The target is UPF0235 protein EPN30_09810 from Actinomycetota.

Target sequence: MLIDIRVLPRSSRNEVLIRNGKLTIAVTSPPEAGKATAAAIEAIAKWLHIGSSRLALVSGKSSRNKRISIPDDLEVRFHQQLLELRDRLGK

Starting minibinder sequence: HNKISEKELAGAKKALLAILKMFKRIARKLGRKYPKYKGVVKFLEARARALERAVKKATPSNIKRIQRSVMRLLYVLYAVEDEAEEEARAAQ

Computed backbone of the complex, before any changes:
């Protein structure tokens, strides 16, 4: 399944959050040479408790707005985690 | 091979119940923020409570169907949120 994310490079810490209604991946890595993208994929993998090799960048190679492929059998886990973020942040 | 383990079934039930709990909280907040949507929210909450009962009684043979129903209801909530927010923005 495909998910849409926004990547924030050069952040003070690695974090998965909701910002402006969007699933946002803050990473300490700079944006250059795919470093922020790689760090964002690792952060999503940790957040979903899966190996990063099961994730793929589908679009947005040079954009902060990216589309990621995740395994279809994670639909429930993804939405549970997403709703927990929204609930924790009062959304 | 087409049967899930008791552990897998218990994990799926726990996850779906958590989704439905958060679903109801989001729906109630939506009805408070947009009073004209309280009727829709009440309907969505009733559907969520019915699905909670189905999840609690879930078996290996029906858990996938129940999961699909929960996910469809969640997608309806997302659509109602989007409509309510768009309508409110257009009225400003």
């Amino acid at each position: 399944m495909l998910i849409d994310i926004r990547v924030l490079p050069r952040s003070s810490r690695n974090e998965v959050l909701i910002r402006n209604g969007k699933l946002t991946i803050a990473v300490t890595s700079p944006p250059e040479a795919g470093k922020a993208t790689a760090a964002a994929i690792e952060a999503i993998a940790k957040w979903l408790h899966i190996g990063s090799s099961r994730l793929a960048l589908v679009s947005g190679k040079s954009s902060r707005n990216k589309r990621i492929s995740i395994p279809d059998d994670l639909e429930v886990r993804f939405h549970q985690q997403l709703l927990e973020l929204r609930d924790r942040l009062g959304k | 091979h087409n049967k899930i383990s008791e552990k897998e079934l218990a994990g799926a039930k726990k996850a779906l119940l958590a989704i439905l709990k958060m679903f109801k909280r989001i729906a109630r907040k939506l009805g408070r923020k947009y009073p004209k949507y309280k009727g829709v929210v009440k309907f969505l909450e009733a559907r969520a409570r019915a699905l909670e009962r189905a999840v609690k009684k879930a078996t290996p043979s029906n858990i996938k169907r129940i999961q699909r129903s929960v996910m469809r209801l969640l997608y309806v909530l997302y659509a109602v949120e989007d409509e309510a927010e768009e309508e409110a923005r257009a009225a400003q």

All structures and binding changes described here are computed predictions, not laboratory measurements.

## Design 1: M71I

Q: In helix 3 of the binder, Met71 rests against the target's Glu75 and His79. How does predicted affinity change with M71I?

A: It rises, and this design becomes the reference. Ile71 keeps both partners, and its stiffer, branched side chain may fit them better. Binder helix 1 adds contacts with target Leu83 and Asp87 while letting go of Val76, and binder Tyr75 loses its hydrogen bond to target Glu75.

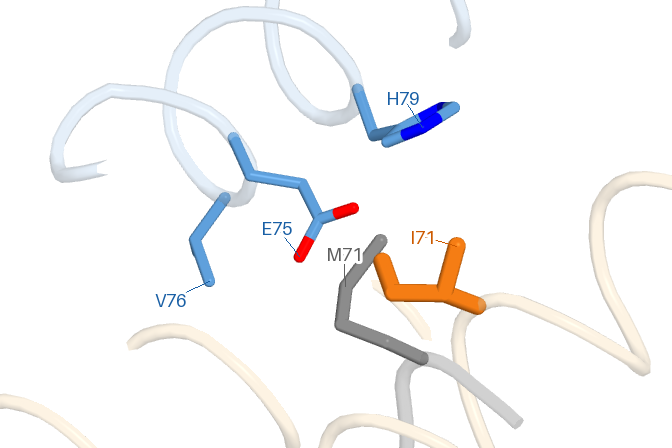
M71I beside target Glu75, Val76 and His79, with the old side chain gray, the new one orange and target residues blue. In every panel, a dashed line is a polar contact in that particular model; the description keeps to bonds found in a majority of the models.

## Design 2: L74H

Q: Binder Leu74, in helix 3, lies against target His79 and Leu83. Gain, loss or no change from L74H?

A: A large predicted loss, so the reference stays. The binder can no longer be placed reliably on the target. A rigid, polar ring probably fits poorly into this partly hydrophobic space.

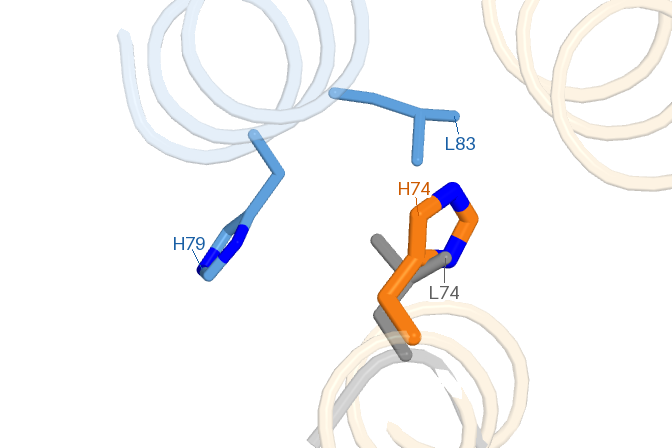
L74H with target His79 and Leu83.

## Design 3: A15G, A18R, K33L

Q: In binder helix 1, Ala15 grazes target Val76 and Gln80, Ala18 has no stable partner, and Lys33 sits near the target's similarly charged Lys91. Does the A15G, A18R, K33L variant gain or lose predicted affinity?

A: It loses predicted affinity and is set aside. All three new residues only brush the target. Binder Lys29 loses its hydrogen bond to the backbone of target Asp87, and binder Tyr78 shifts its packing from target His79 to Leu83. No single mutation can be blamed.

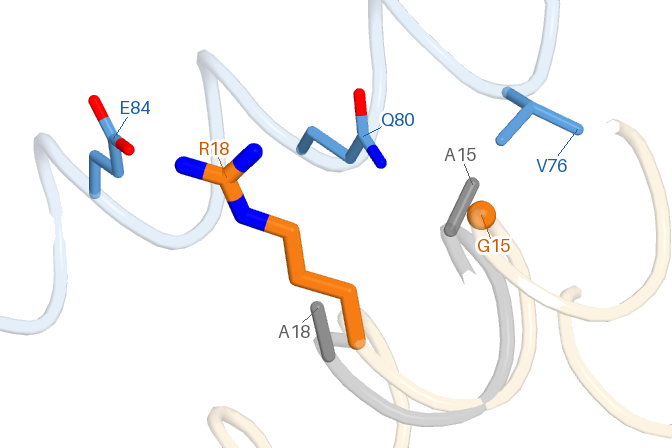
A15G and A18R with target Val76, Gln80 and Glu84.

## Design 4: I19F, K33Q, Y78I

Q: Binder Ile19, in helix 1, contacts target Gln80 and Leu83, and binder Lys33 lies near target Lys91. Binder Tyr78, in helix 3, hydrogen-bonds to target His79 and leans on His79, Leu82 and Arg86. How would a binder carrying I19F, K33Q and Y78I fare?

A: It is predicted to do far worse than the reference, which stays. Phe19 adds contact with target His79 and Gln33 skims Gly90, but Ile78 keeps only Arg86. Losing tyrosine's reach and hydroxyl is a plausible cause, though this design does not isolate it.

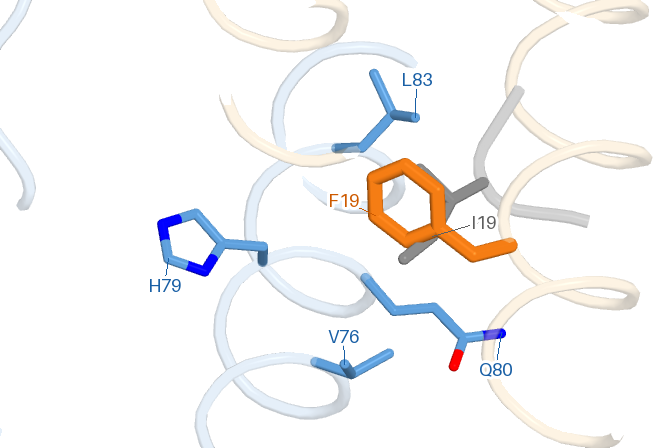
I19F with target Val76, His79, Gln80 and Leu83.

## Design 5: I19V, K33E, Y75R

Q: Binder Ile19 meets target Gln80 and Leu83, binder Lys33 is near target Lys91, and binder Tyr75, in helix 3, rests on target His79. What happens to predicted affinity with I19V, K33E and Y75R?

A: It holds roughly steady, and the reference is kept. Val19 retains both partners, and binder Leu16 regains target Val76. Glu33 finds no lasting partner despite the charge reversal, while Arg75 only grazes His79. Gains and losses may be cancelling.

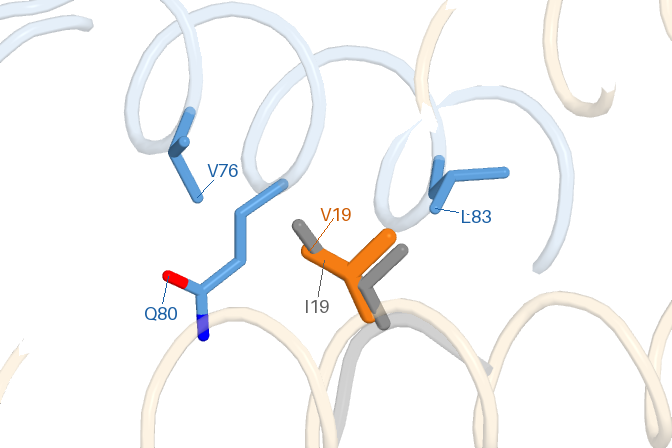
I19V with target Val76, Gln80 and Leu83.

## Design 6: A15D

Q: Binder Ala15 lightly touches target Val76 and Gln80. Gain, loss or no change from A15D?

A: Essentially no predicted change, so the mutation is not kept. Asp15 makes the same faint contacts. This position seems exposed enough for a charge to stay in water.

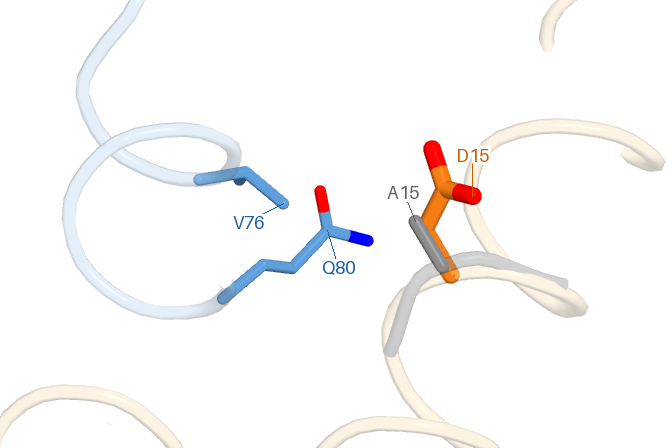
A15D with target Val76 and Gln80.

## Design 7: R25K, Y78H, E81N

Q: Binder Arg25, in helix 1, forms a salt bridge with target Asp87, and binder Glu81, in helix 3, forms one with target Arg86. Binder Tyr78 spans target His79, Leu82 and Arg86. Does the R25K, Y78H, E81N variant gain or lose predicted affinity?

A: It loses a great deal of predicted affinity and is dropped. No trustworthy bound arrangement emerges, so the cause can only be inferred. Asparagine lacks glutamate's charge, histidine lacks tyrosine's reach, and lysine offers fewer hydrogen bonds than arginine.

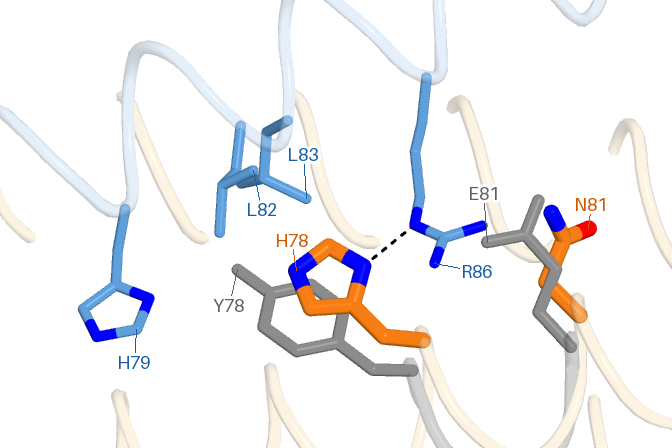
Y78H and E81N with target His79, Leu82, Leu83 and Arg86.

## Design 8: Y75M

Q: Binder Tyr75 lies against target His79. How would the binder fare with Y75M?

A: It is predicted to do worse than the reference, which stays. Met75 hardly reaches His79, and binder Tyr78 moves its packing from His79 to target Leu83. Tyr75 may help support the packing around the histidine. A ring is not clearly essential, however, since arginine was tolerated here alongside other mutations in design 5.

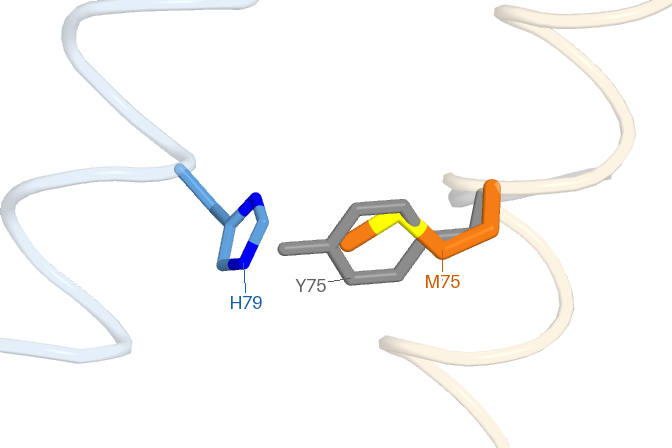
Y75M with target His79.

## Design 9: R25H, I26F, K33I

Q: In binder helix 1, Arg25 pairs with target Asp87, Ile26 contacts target Leu83, Arg86 and Asp87, and Lys33 is near target Lys91. Describe the change in predicted affinity from R25H, I26F and K33I.

A: Predicted affinity falls, and the reference stands. His25 gives up the salt bridge, Phe26 keeps the same partners, and Ile33 brushes target Gly90 and Lys91. Binder Tyr78 leaves target His79 and hydrogen-bonds to the backbone of Leu83 instead. The missing charge pair or crowding by phenylalanine could each contribute.

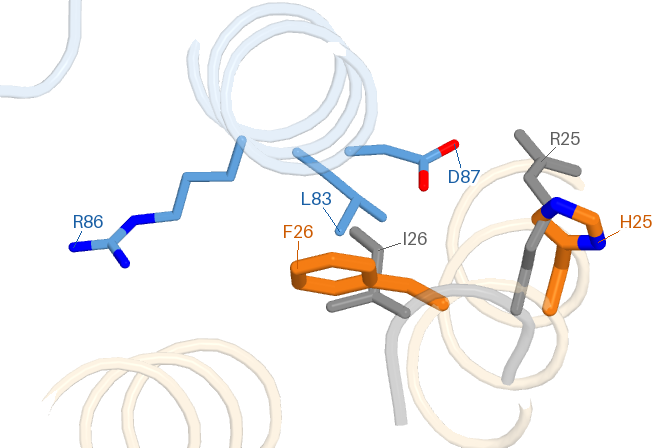
I26F and R25H with target Leu83, Arg86 and Asp87.

## Design 10: A18R, F23S

Q: Binder Ala18 and Phe23, both in helix 1, have no consistent target contact. Gain, loss or no change from A18R with F23S?

A: No real change is predicted, and neither mutation is kept. Arg18 grazes target Gln80 and Ser23 grazes Leu83, while binder Tyr78 adds packing on Leu83. Neither position appears to contribute much in this reference.

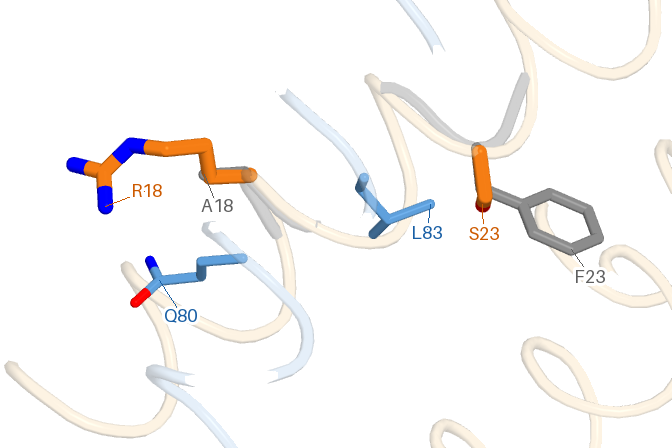
A18R and F23S with target Gln80 and Leu83.

## Design 11: I19V, K57R

Q: Binder Ile19 sits against target Gln80 and Leu83, while binder Lys57, in helix 2, has no regular target partner. Does the I19V, K57R variant gain or lose predicted affinity?

A: It gains predicted affinity and becomes the reference. Val19 keeps both partners, and binder Leu16 regains target Val76, as in design 5. The smaller residue may let helix 1 settle closer. Arg57 makes no lasting contact, so any part it plays is unexplained, and the credit cannot be divided.

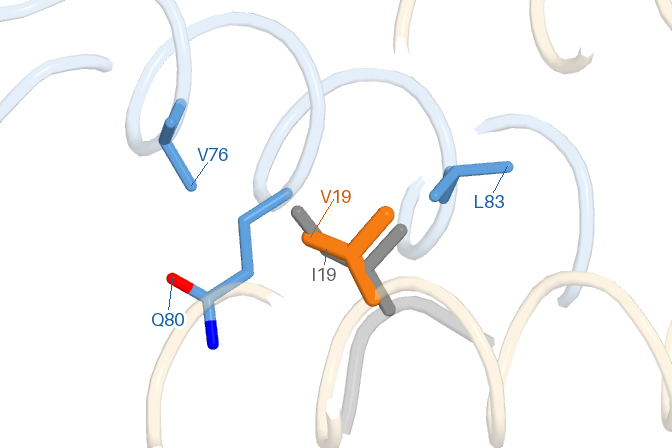
I19V with target Val76, Gln80 and Leu83.

## Design 12: M22T, I26V, L74A

Q: In the binder, Met22 of helix 1 contacts target Gln80 and Leu83, Ile26 contacts target Leu83 and Asp87, and Leu74 contacts target His79 and Leu83. How would it fare with M22T, I26V and L74A?

A: It is predicted to do better than the reference, and all three mutations are carried forward. Thr22 hydrogen-bonds to target Gln80 and rests on Leu83 and Glu84. Val26 adds Arg86, while Ala74 only skims His79. Binder Val19 loses target Leu83, but its backbone now hydrogen-bonds to Gln80. Together, the smaller side chains may allow a closer approach, which would also fit the poor result with bulky His74.

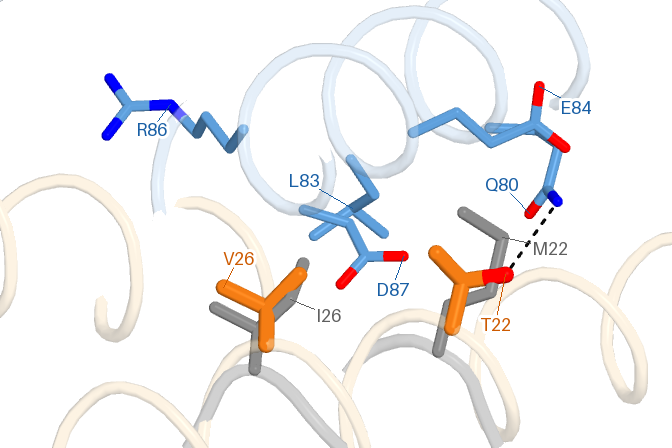
M22T and I26V with target Gln80, Leu83, Glu84, Arg86 and Asp87.

## Design 13: A15G

Q: Binder Ala15 now brushes only target Val76. How does predicted affinity respond to A15G?

A: It stays about level, and the reference keeps alanine. Gly15 makes the same marginal contact. Along with A15D, this suggests that the side chain here matters little.

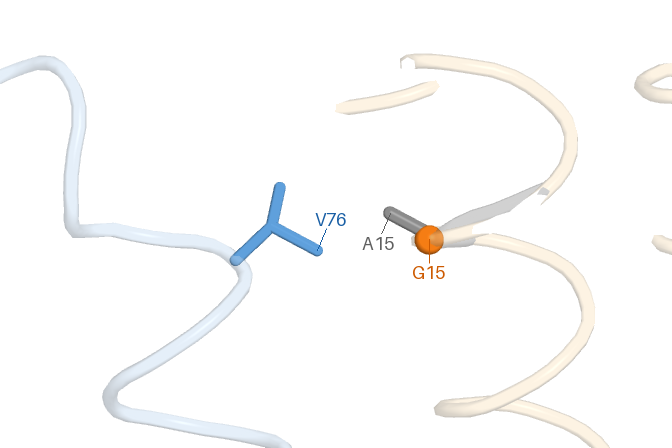
A15G with target Val76.

## Design 14: A18W

Q: Binder Ala18 now just reaches target Gln80. Gain, loss or no change from A18W?

A: No appreciable change is predicted, so the reference stays. Trp18 does settle against Gln80, but a large ring on a polar residue at the rim probably buries little useful surface.

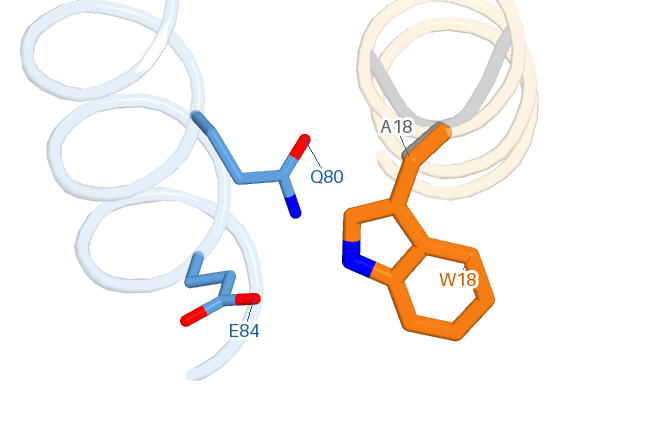
A18W with target Gln80 and Glu84.

## Design 15: G11A

Q: Binder Gly11, early in helix 1, has no stable contact with the target. Does the G11A variant gain or lose predicted affinity?

A: Neither; predicted affinity is about the same, and the mutation is not kept. Ala11 also stays clear of the target. Alanine generally favors helices more than glycine does, but no binding benefit shows here.

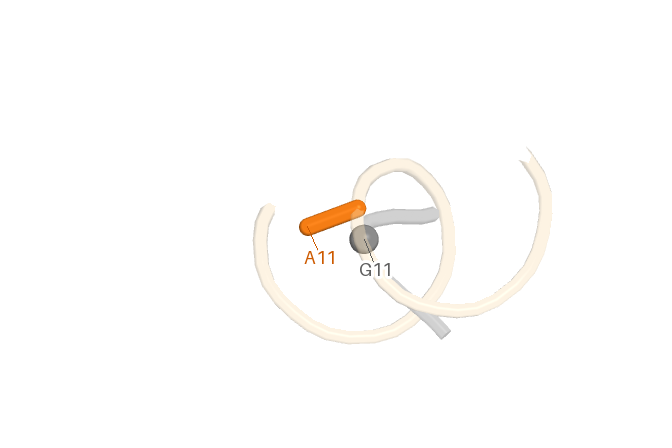
G11A, with no target residue close enough to be drawn.

## Design 16: I71K

Q: Binder Ile71 lies against target Glu75 and His79. How would the binder fare with I71K?

A: It is predicted to do worse than the reference, which stays. Lys71 keeps both contacts and even adds a salt bridge to Glu75. That pairing may not repay the cost of restraining a flexible chain and partly removing its charge from water. Isoleucine has now outperformed two long, unbranched residues here.

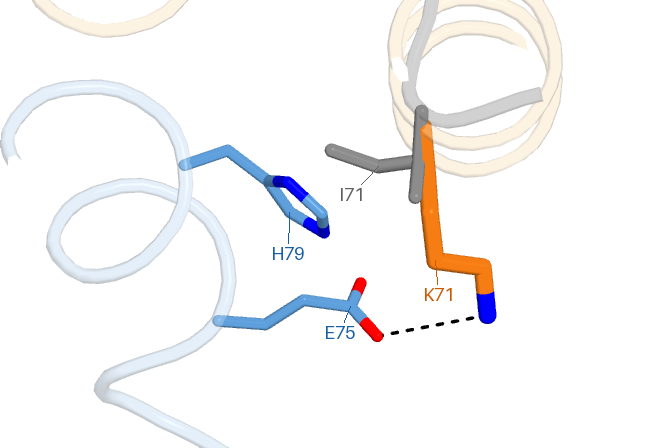
I71K with target Glu75 and His79.

## Design 17: Y78L

Q: Binder Tyr78 hydrogen-bonds to target His79 and contacts His79, Leu82, Leu83 and Arg86. Describe the change in predicted affinity from Y78L.

A: Predicted affinity falls sharply, and the reference stands. Leu78 holds on to Arg86 alone, and binder Val26 loses target Leu83. This single mutation isolates the tyrosine's importance. Its long ring and hydroxyl probably both matter, consistent with the large losses in designs containing Ile78 or His78.

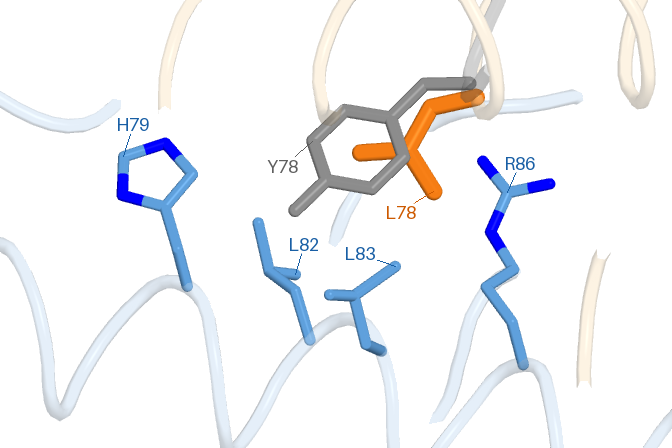
Y78L with target His79, Leu82, Leu83 and Arg86.

## Design 18: I71M, L77F, D82S

Q: In binder helix 3, Ile71 contacts target Glu75 and His79, Leu77 grazes target Leu83, and Asp82 forms a salt bridge with target Arg86. Gain, loss or no change from I71M, L77F and D82S?

A: A predicted loss, so the reference is kept. Met71 retains its partners, Phe77 only brushes Arg86, and Ser82 loses the salt bridge. Binder Val26 and Tyr78 both come away from target Leu83. Reversing design 1 and removing a charge pair could both hurt, but their shares are unknown.

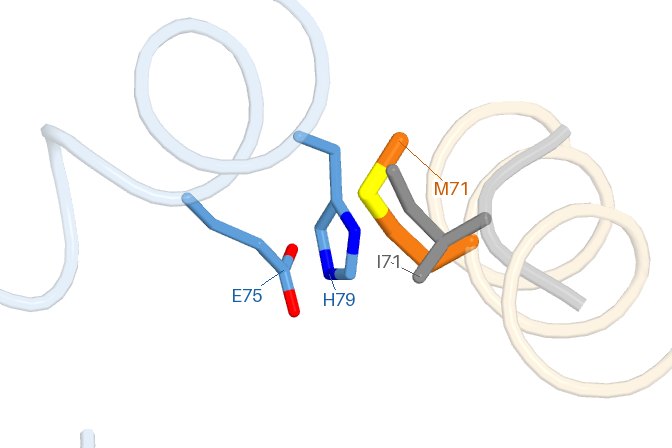
I71M with target Glu75 and His79.

## What this target wants from a binder

The best binder is design 12, which carries I19V, M22T, I26V, K57R, M71I and L74A. It is predicted to bind far better than the starting design, and its interface is modelled with confidence.

Final sequence: HNKISEKELAGAKKALLAVLKTFKRVARKLGRKYPKYKGVVKFLEARARALERAVKRATPSNIKRIQRSVIRLAYVLYAVEDEAEEEARAAQ

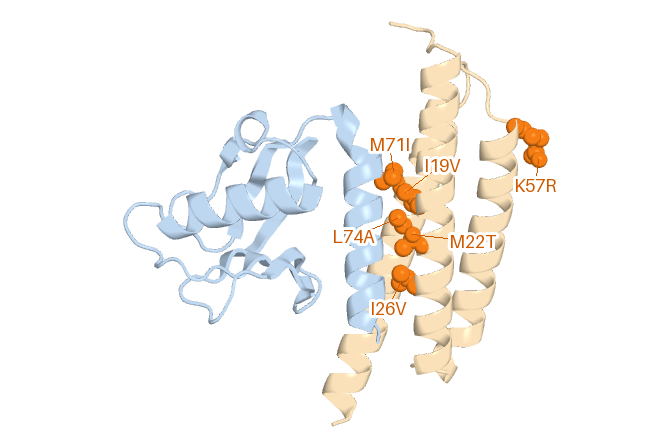
The final complex, with the target pale blue, the binder pale orange and side chains that differ from the start as orange spheres.

The predictions favor binder helices 1 and 3 lying along the target helix that runs from Glu75 to Asp87. In helix 3, they favor Tyr78 above all, hydrogen-bonded to target His79 and reaching across Leu82, Leu83 and Arg86. Branched, hydrophobic Ile71 and the ring of Tyr75 add packing around target His79.

Compact residues are favored at binder positions 19, 22, 26 and 74, although these were tested only in combinations. Valine at 19 and threonine at 22 engage target Gln80, valine at 26 covers Leu83, and alanine at 74 appears to leave room.

The favored design also complements the target's charges. Binder Arg25 and Lys29 pair with target Asp87, while binder Glu81 and Asp82 pair with target Arg86.

The predictions argue against replacing binder Tyr78, putting histidine at 74, or using lysine or methionine at 71 or methionine at 75. Designs that remove the salt bridges also do worse, though always alongside other mutations. The substitutions tried at binder positions 11, 15 and 18 bring no predicted gain.